Q: How does a binder grip an exposed sheet where aromatic rings lie among charged side chains?

A: It has to cover the rings with nonpolar surface while giving nearby charges a partner or access to water. That is the problem posed by this cold shock domain-containing protein from Fibrobacter sp., and the binder here is a nanobody. All structures and outcomes are computed, with no experimental check.

Q: The target sequence is: MPSGRVRFFNDIIGSGFIESECEPGVIRFSYRDISKTGYRIVNEGQRVAFKLLRTERGPVAVEIIPEADQQ

The starting nanobody is: QVQLVESGGGLVQPGGRLRLSCAASGFTFSILLMQWYRQSPGTERELVAAIYFGKNRTDYGDSVKGRFTISRDNAKTTVYLEMNSLKPEDTATYYCSAADPDGWYWGRGTQVTVSS

A model of the two together, with the target as the first chain:
């Protein structure tokens, strides 16, 4: 399962971008695709694991799991 | 309908400067990110600069750091690329791109040529 860090998150819109070595550009995501962690909250710089989907509208991250034991 | 229109390209001598503009219109959703990419014939497209809407966070490609600056006009949906200390290797077609919650969009590009 690919991993990366949240580069940017707009908490008003509920969308953001992940940086990962698995993809040259940033990967778009929605807060709705953050796996259940209670509050579905991510912070910029936070490490996450995710599933990469390649769509006609570009790459998107789904099934996002914040990695709780990293600093 | 979504449109991205680049302008400001041209012919300039080495060491010169240019300012590119990208005007965005027709977006139904809020834009999250606008970027400049460039591509020379026979090469892959490379990231030049990115600006994230909402926090004024920016990213730059390694080859342009310190020479190029991306900025935006908050009153207009327009981003700029200030290009200083231009080199022949900066010669390329420069493309504007934008992302909203629904996907990625691209402009048609503007040519920049750095030659004596």

Numbering runs sequentially along each chain, without an antibody scheme. The first candidate carries G103S in the nanobody's CDR3. What happens?

A: G103 only grazes target R28 and R57. With serine, the model finds binding about as likely as before. The new side chain rests against target R57, apparently to little benefit, and is not kept.

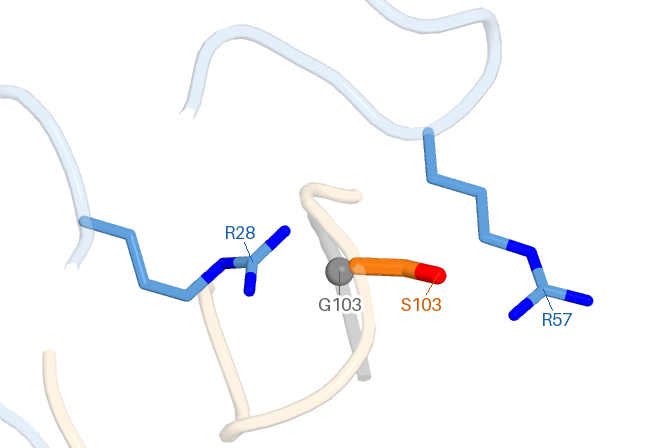
G103S near target R28 and R57, with the old side chain gray, the new one orange and target residues blue. Dashes in these pictures mark polar contacts in a single prediction; the text goes by what most predictions agree on, which may be fewer bonds.

Q: What about Y52W, in CDR2?

A: Y52 lies against target R7, F8 and F17. The candidate is less likely to bind, by the model, and has no reliable pose. Tryptophan's double ring may be too bulky here.

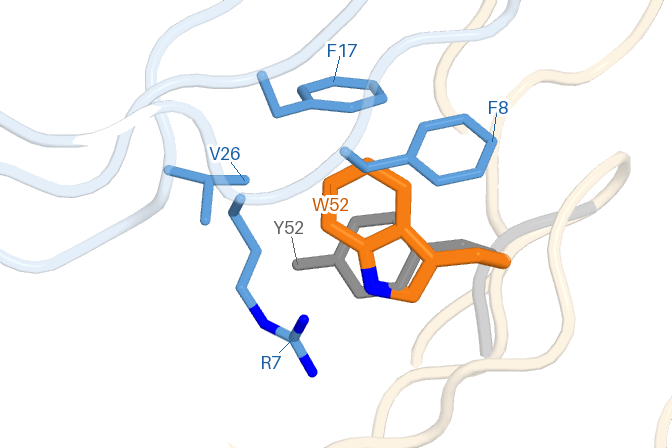
Y52W overlaid on the earlier pose, with target R7, F8 and F17.

Q: And L33Y/K55Y/D102R?

A: L33, in CDR1, touches target F17. K55, in CDR2, lies on target F8, hydrogen-bonds to the F9 backbone and forms a salt bridge with E44. D102, in CDR3, has a salt bridge and a backbone hydrogen bond with target R57. The model rates this combination less likely to bind and cannot place it confidently. Giving up both charge pairs could be costly, though the substitutions cannot be judged separately.

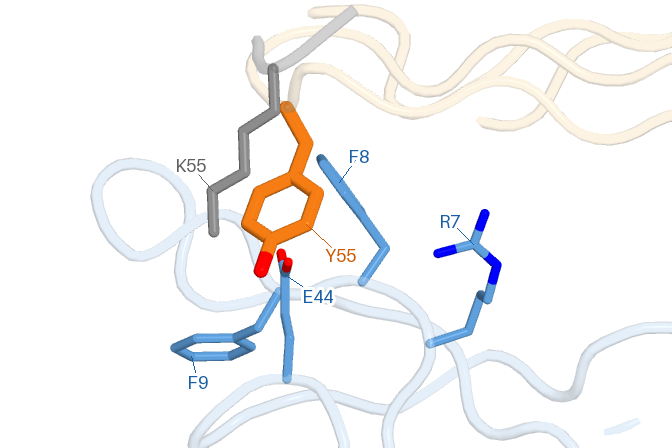
K55Y overlaid on the earlier pose, with target F8, F9 and E44.

Q: How does F29G/F53I/R57S fare?

A: F29, in CDR1, has no steady contact, and F53, in CDR2, brushes target F8 and N10. The nanobody's R57 pairs with target E44 and bonds to the backbone of target R7, but also sits near that arginine's positive charge. This candidate is more likely to bind, by the model, and becomes the best design so far. S57 hydrogen-bonds to target R7, while G29 and I53 contribute little or no contact. Relieved repulsion may outweigh losing the arginine's salt bridge and K55's bond to target F9, but no candidate isolates that effect.

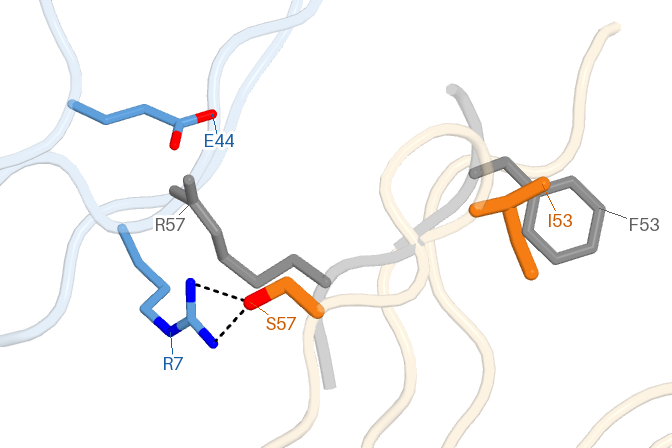
R57S and F53I, with target R7 and E44.

Q: Building on that design, what does Y52S do?

A: Y52 still spans target R7, F8 and F17. Serine leaves the nanobody far less likely to bind in the prediction, with no dependable pose. It is probably too small and polar to cover those side chains.

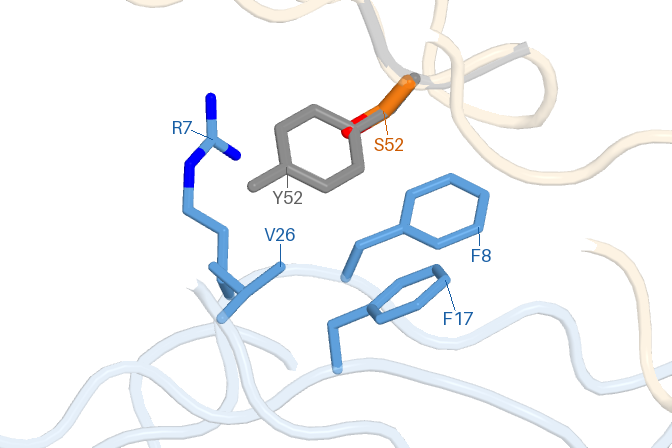
Y52S overlaid on the earlier pose, with target R7, F8 and F17.

Q: What of L32I/Y52F/A99Y?

A: L32 in CDR1 and A99 in CDR3 both touch target F17, as does Y52. By the model, binding is much less likely, and the arrangement is uncertain. Tyrosine in place of a small alanine might crowd the ring, but all these substitutions alter its surroundings.

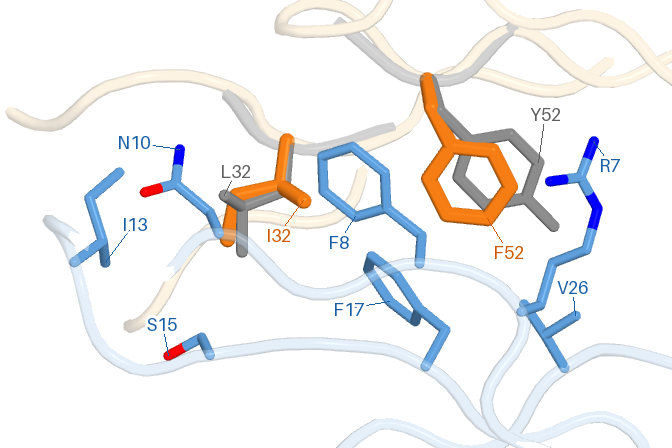
Y52F and L32I overlaid on the earlier pose, with target R7, F8 and F17.

Q: And L32A/L33Y/P101L?

A: Both leucines rest on target F17, and P101, in CDR3, meets target I13. The model considers the candidate far less likely to bind and settles on no clear pose. Shrinking one leucine and enlarging its neighbor may spoil the fit, while removing proline could loosen the loop.

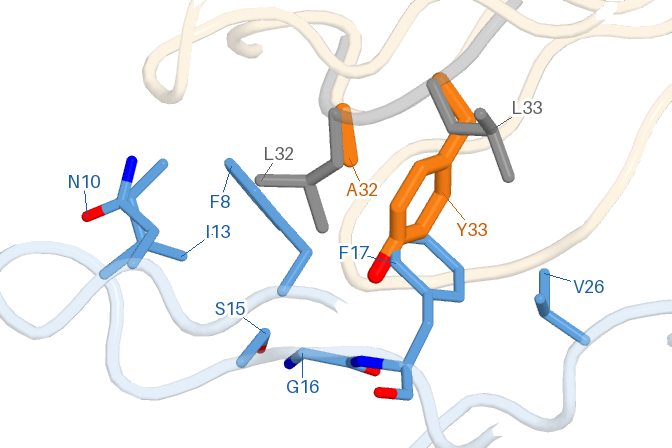
L33Y and L32A overlaid on the earlier pose, with target F8, I13 and F17.

Q: What happens with S30Y/K55V/G103S?

A: S30, in CDR1, skims target I13, K55 contacts target F8 and E44, and G103 grazes target R28 and R57. Predicted binding becomes much less likely, without a trustworthy pose. Since G103S alone was neutral, suspicion falls on the bulk at 30 or on valine, which cannot form lysine's salt bridge.

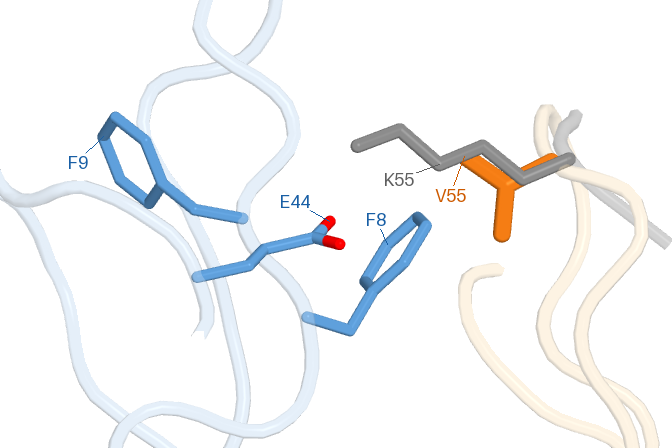
K55V overlaid on the earlier pose, with target F8, F9 and E44.

Q: How about L32F/L33G/Y52G?

A: The original residues all lie against target F17. This candidate is far less likely to bind, by the model, which cannot position it reliably. The glycines remove much of the ring's cover, and phenylalanine at 32 presumably cannot replace it.

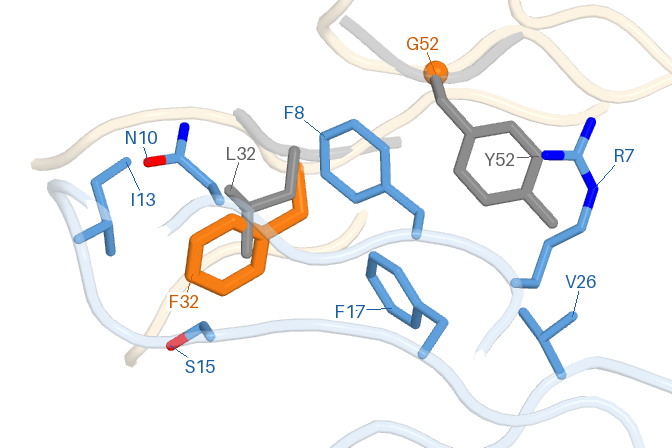
L32F and Y52G overlaid on the earlier pose, with target R7, F8 and F17.

Q: What does I53V/K55N/S57W do to CDR2?

A: I53 brushes target F8, K55 lies on that ring and pairs with target E44, and S57 bonds to target R7. The model makes binding less likely and offers no confident placement. The missing positive charge or tryptophan's bulk could each be responsible.

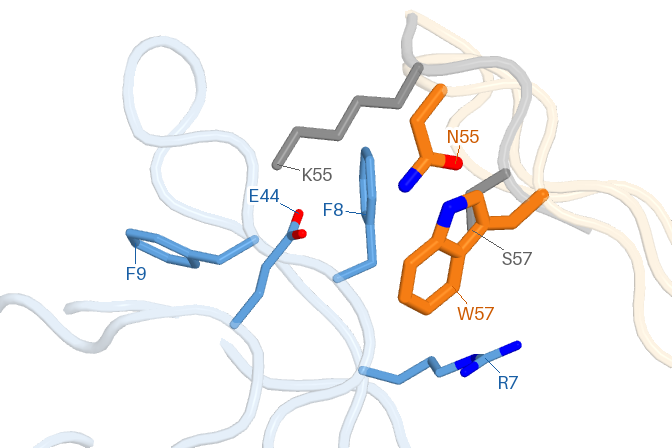
K55N and S57W, with target R7, F8 and E44.

Q: And L33W by itself?

A: L33 sits against target F17. With tryptophan there, the nanobody is much less likely to bind, according to the model, and its pose is unresolved. The space probably suits leucine better than a large ring, which also fits the candidates containing L33Y.

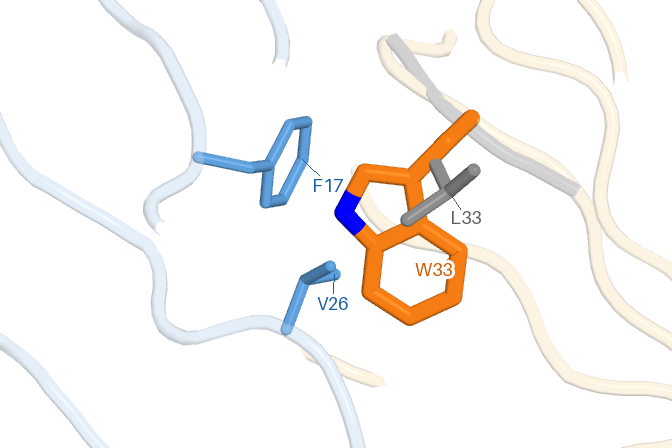
L33W overlaid on the earlier pose, with target F17 and V26.

Q: What comes of Y52F/S57Q/W104M?

A: Y52 covers target R7, F8 and F17, and S57 bonds to target R7. W104, in CDR3, lies on target F17, V26 and G58, with a backbone-to-backbone hydrogen bond to target R57. By the model, the candidate is about equally likely to bind, so it is not carried forward.

F52 keeps tyrosine's contacts, suggesting that the ring matters more than the hydroxyl. Q57 bonds to target R7 and E44, while M104 retains only the backbone bond. Elsewhere, K55 regains its bond to target F9, T58 loses its bond to target R7, D102 switches its backbone bond from target R57 to R28, and Y105 meets target R57. Gains and losses may cancel.

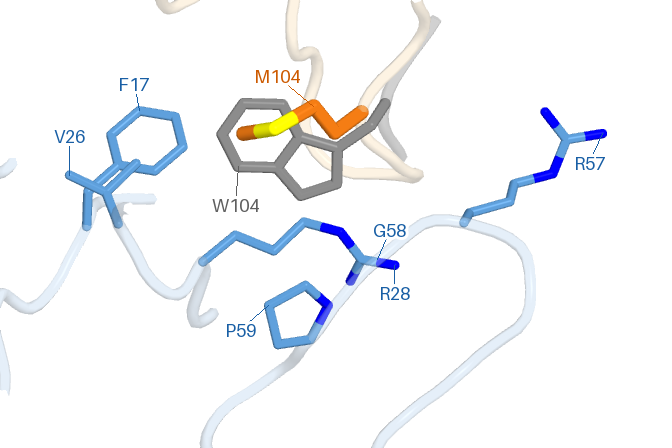
W104M, with target F17, V26, R57 and G58.

Q: What about W104Y?

A: It replaces the same tryptophan, over target F17, V26 and G58. The model rates this candidate more likely to bind, making it the best design so far. Y104 contacts target F17, R28, G58 and P59, hydrogen-bonds to the backbone of V26 and R28, and keeps the backbone link to target R57, although D102 loses its own. A single ring seems to fit this space better.

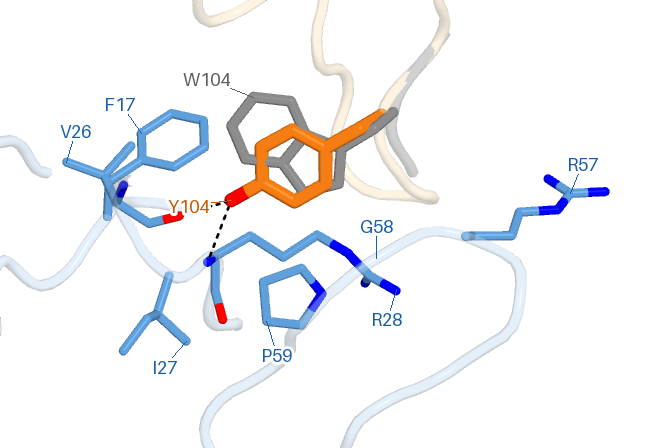
W104Y, with target F17, V26, R28 and P59.

Q: From there, what does G29L/S30I/Y104F do?

A: G29 has no steady contact, S30 skims target I13, and Y104 makes the contacts just described. This combination is more likely to bind, by the model, and is now the best design so far. I30 rests on target I13, L32 adds contact with target F8, and L29 still has no steady partner. F104 lies against target F17, V26, R28 and P59 and keeps the backbone link, so tyrosine's hydroxyl appears dispensable. Better nonpolar coverage may explain the gain, though no single substitution can be credited.

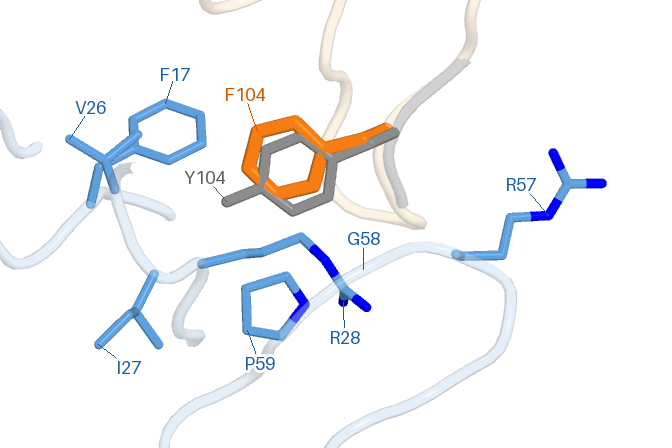
Y104F, with target F17, V26, R28 and P59.

Q: How does L33G/P101R/F104Y compare?

A: L33 and F104 both touch target F17, while P101 now rests on target S15 and bonds through its backbone to target R28. The model finds binding far less likely, with no secure pose. Tyrosine was accommodated at 104 earlier, so the likelier causes are the gap at 33 or a positive charge near target R28.

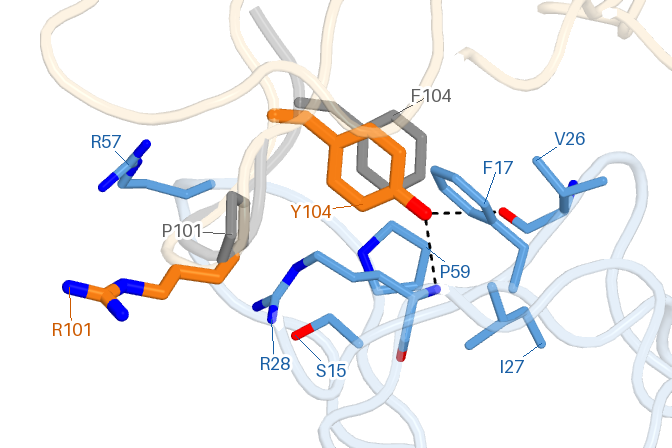
F104Y and P101R, with target S15, F17 and R28.

Q: And D59H/P101D/F104W?

A: D59, in CDR2, forms a salt bridge with target R7, though it lies near the like charge of target E19. P101 meets target S15 and R28, and F104 sits between target F17 and P59. This candidate is much less likely to bind in the prediction, and its placement is uncertain. Losing the charge pair, losing proline's rigidity and restoring the larger ring may all contribute.

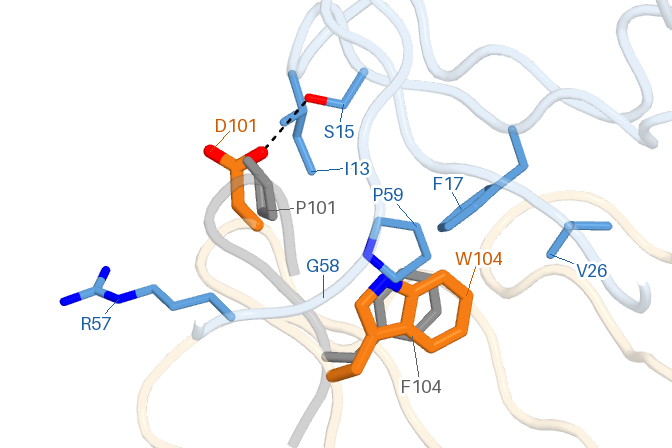
F104W and P101D, with target S15, F17 and P59.

Q: What about I30V/L32F/D102P?

A: I30 touches target I13, L32 lies against target F8, N10 and F17, and D102 now only brushes target R28 and R57. By the model, binding is far less likely, and no firm pose emerges. Phenylalanine may crowd position 32, or proline may distort CDR3; the contacts cannot distinguish these.

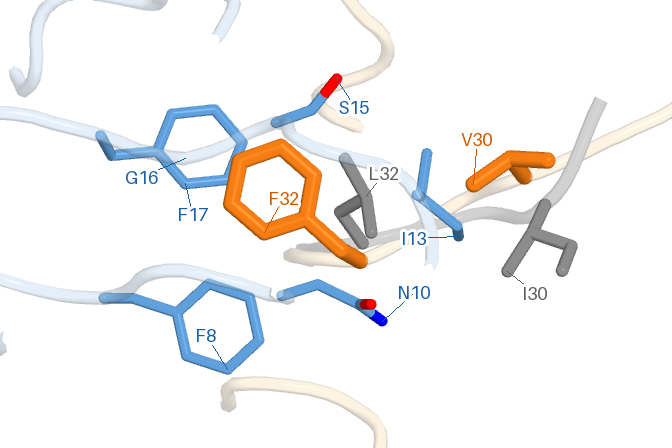
L32F and I30V overlaid on the earlier pose, with target F8, N10, I13 and F17.

Q: Which design is best overall?

A: The one carrying F29L/S30I/F53I/R57S/W104F relative to the start. The model gives it a confident interface and rates it far more likely to bind than the starting nanobody.

Its sequence is: QVQLVESGGGLVQPGGRLRLSCAASGFTLIILLMQWYRQSPGTERELVAAIYIGKNSTDYGDSVKGRFTISRDNAKTTVYLEMNSLKPEDTATYYCSAADPDGFYWGRGTQVTVSS

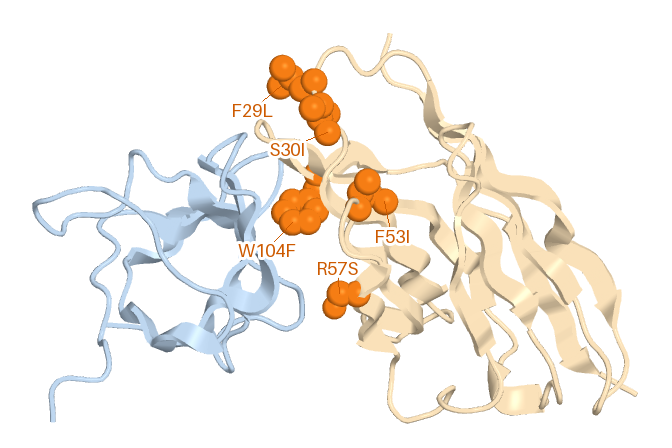
The final complex, with the target pale blue, the nanobody pale orange and side chains that differ from the start as orange spheres.

Q: What does this target want from a binder?

A: The predictions favor closely fitted nonpolar cover for target F8 and F17, supplied by the nanobody's L32, L33, small A99 and single aromatic rings at 52 and 104. I30 extends that cover to target I13. Around the edge, they favor K55 facing target E44, D59 facing target R7, a neutral hydrogen-bonding residue at 57 and proline at 101, although those preferences rest on combined substitutions.

The clearest things to avoid are tryptophan at 33 or 52 and serine at 52, and tyrosine is preferred to tryptophan at 104. More tentatively, the predictions disfavor stripping side chains from around target F17 or placing a positive charge beside the target's arginines.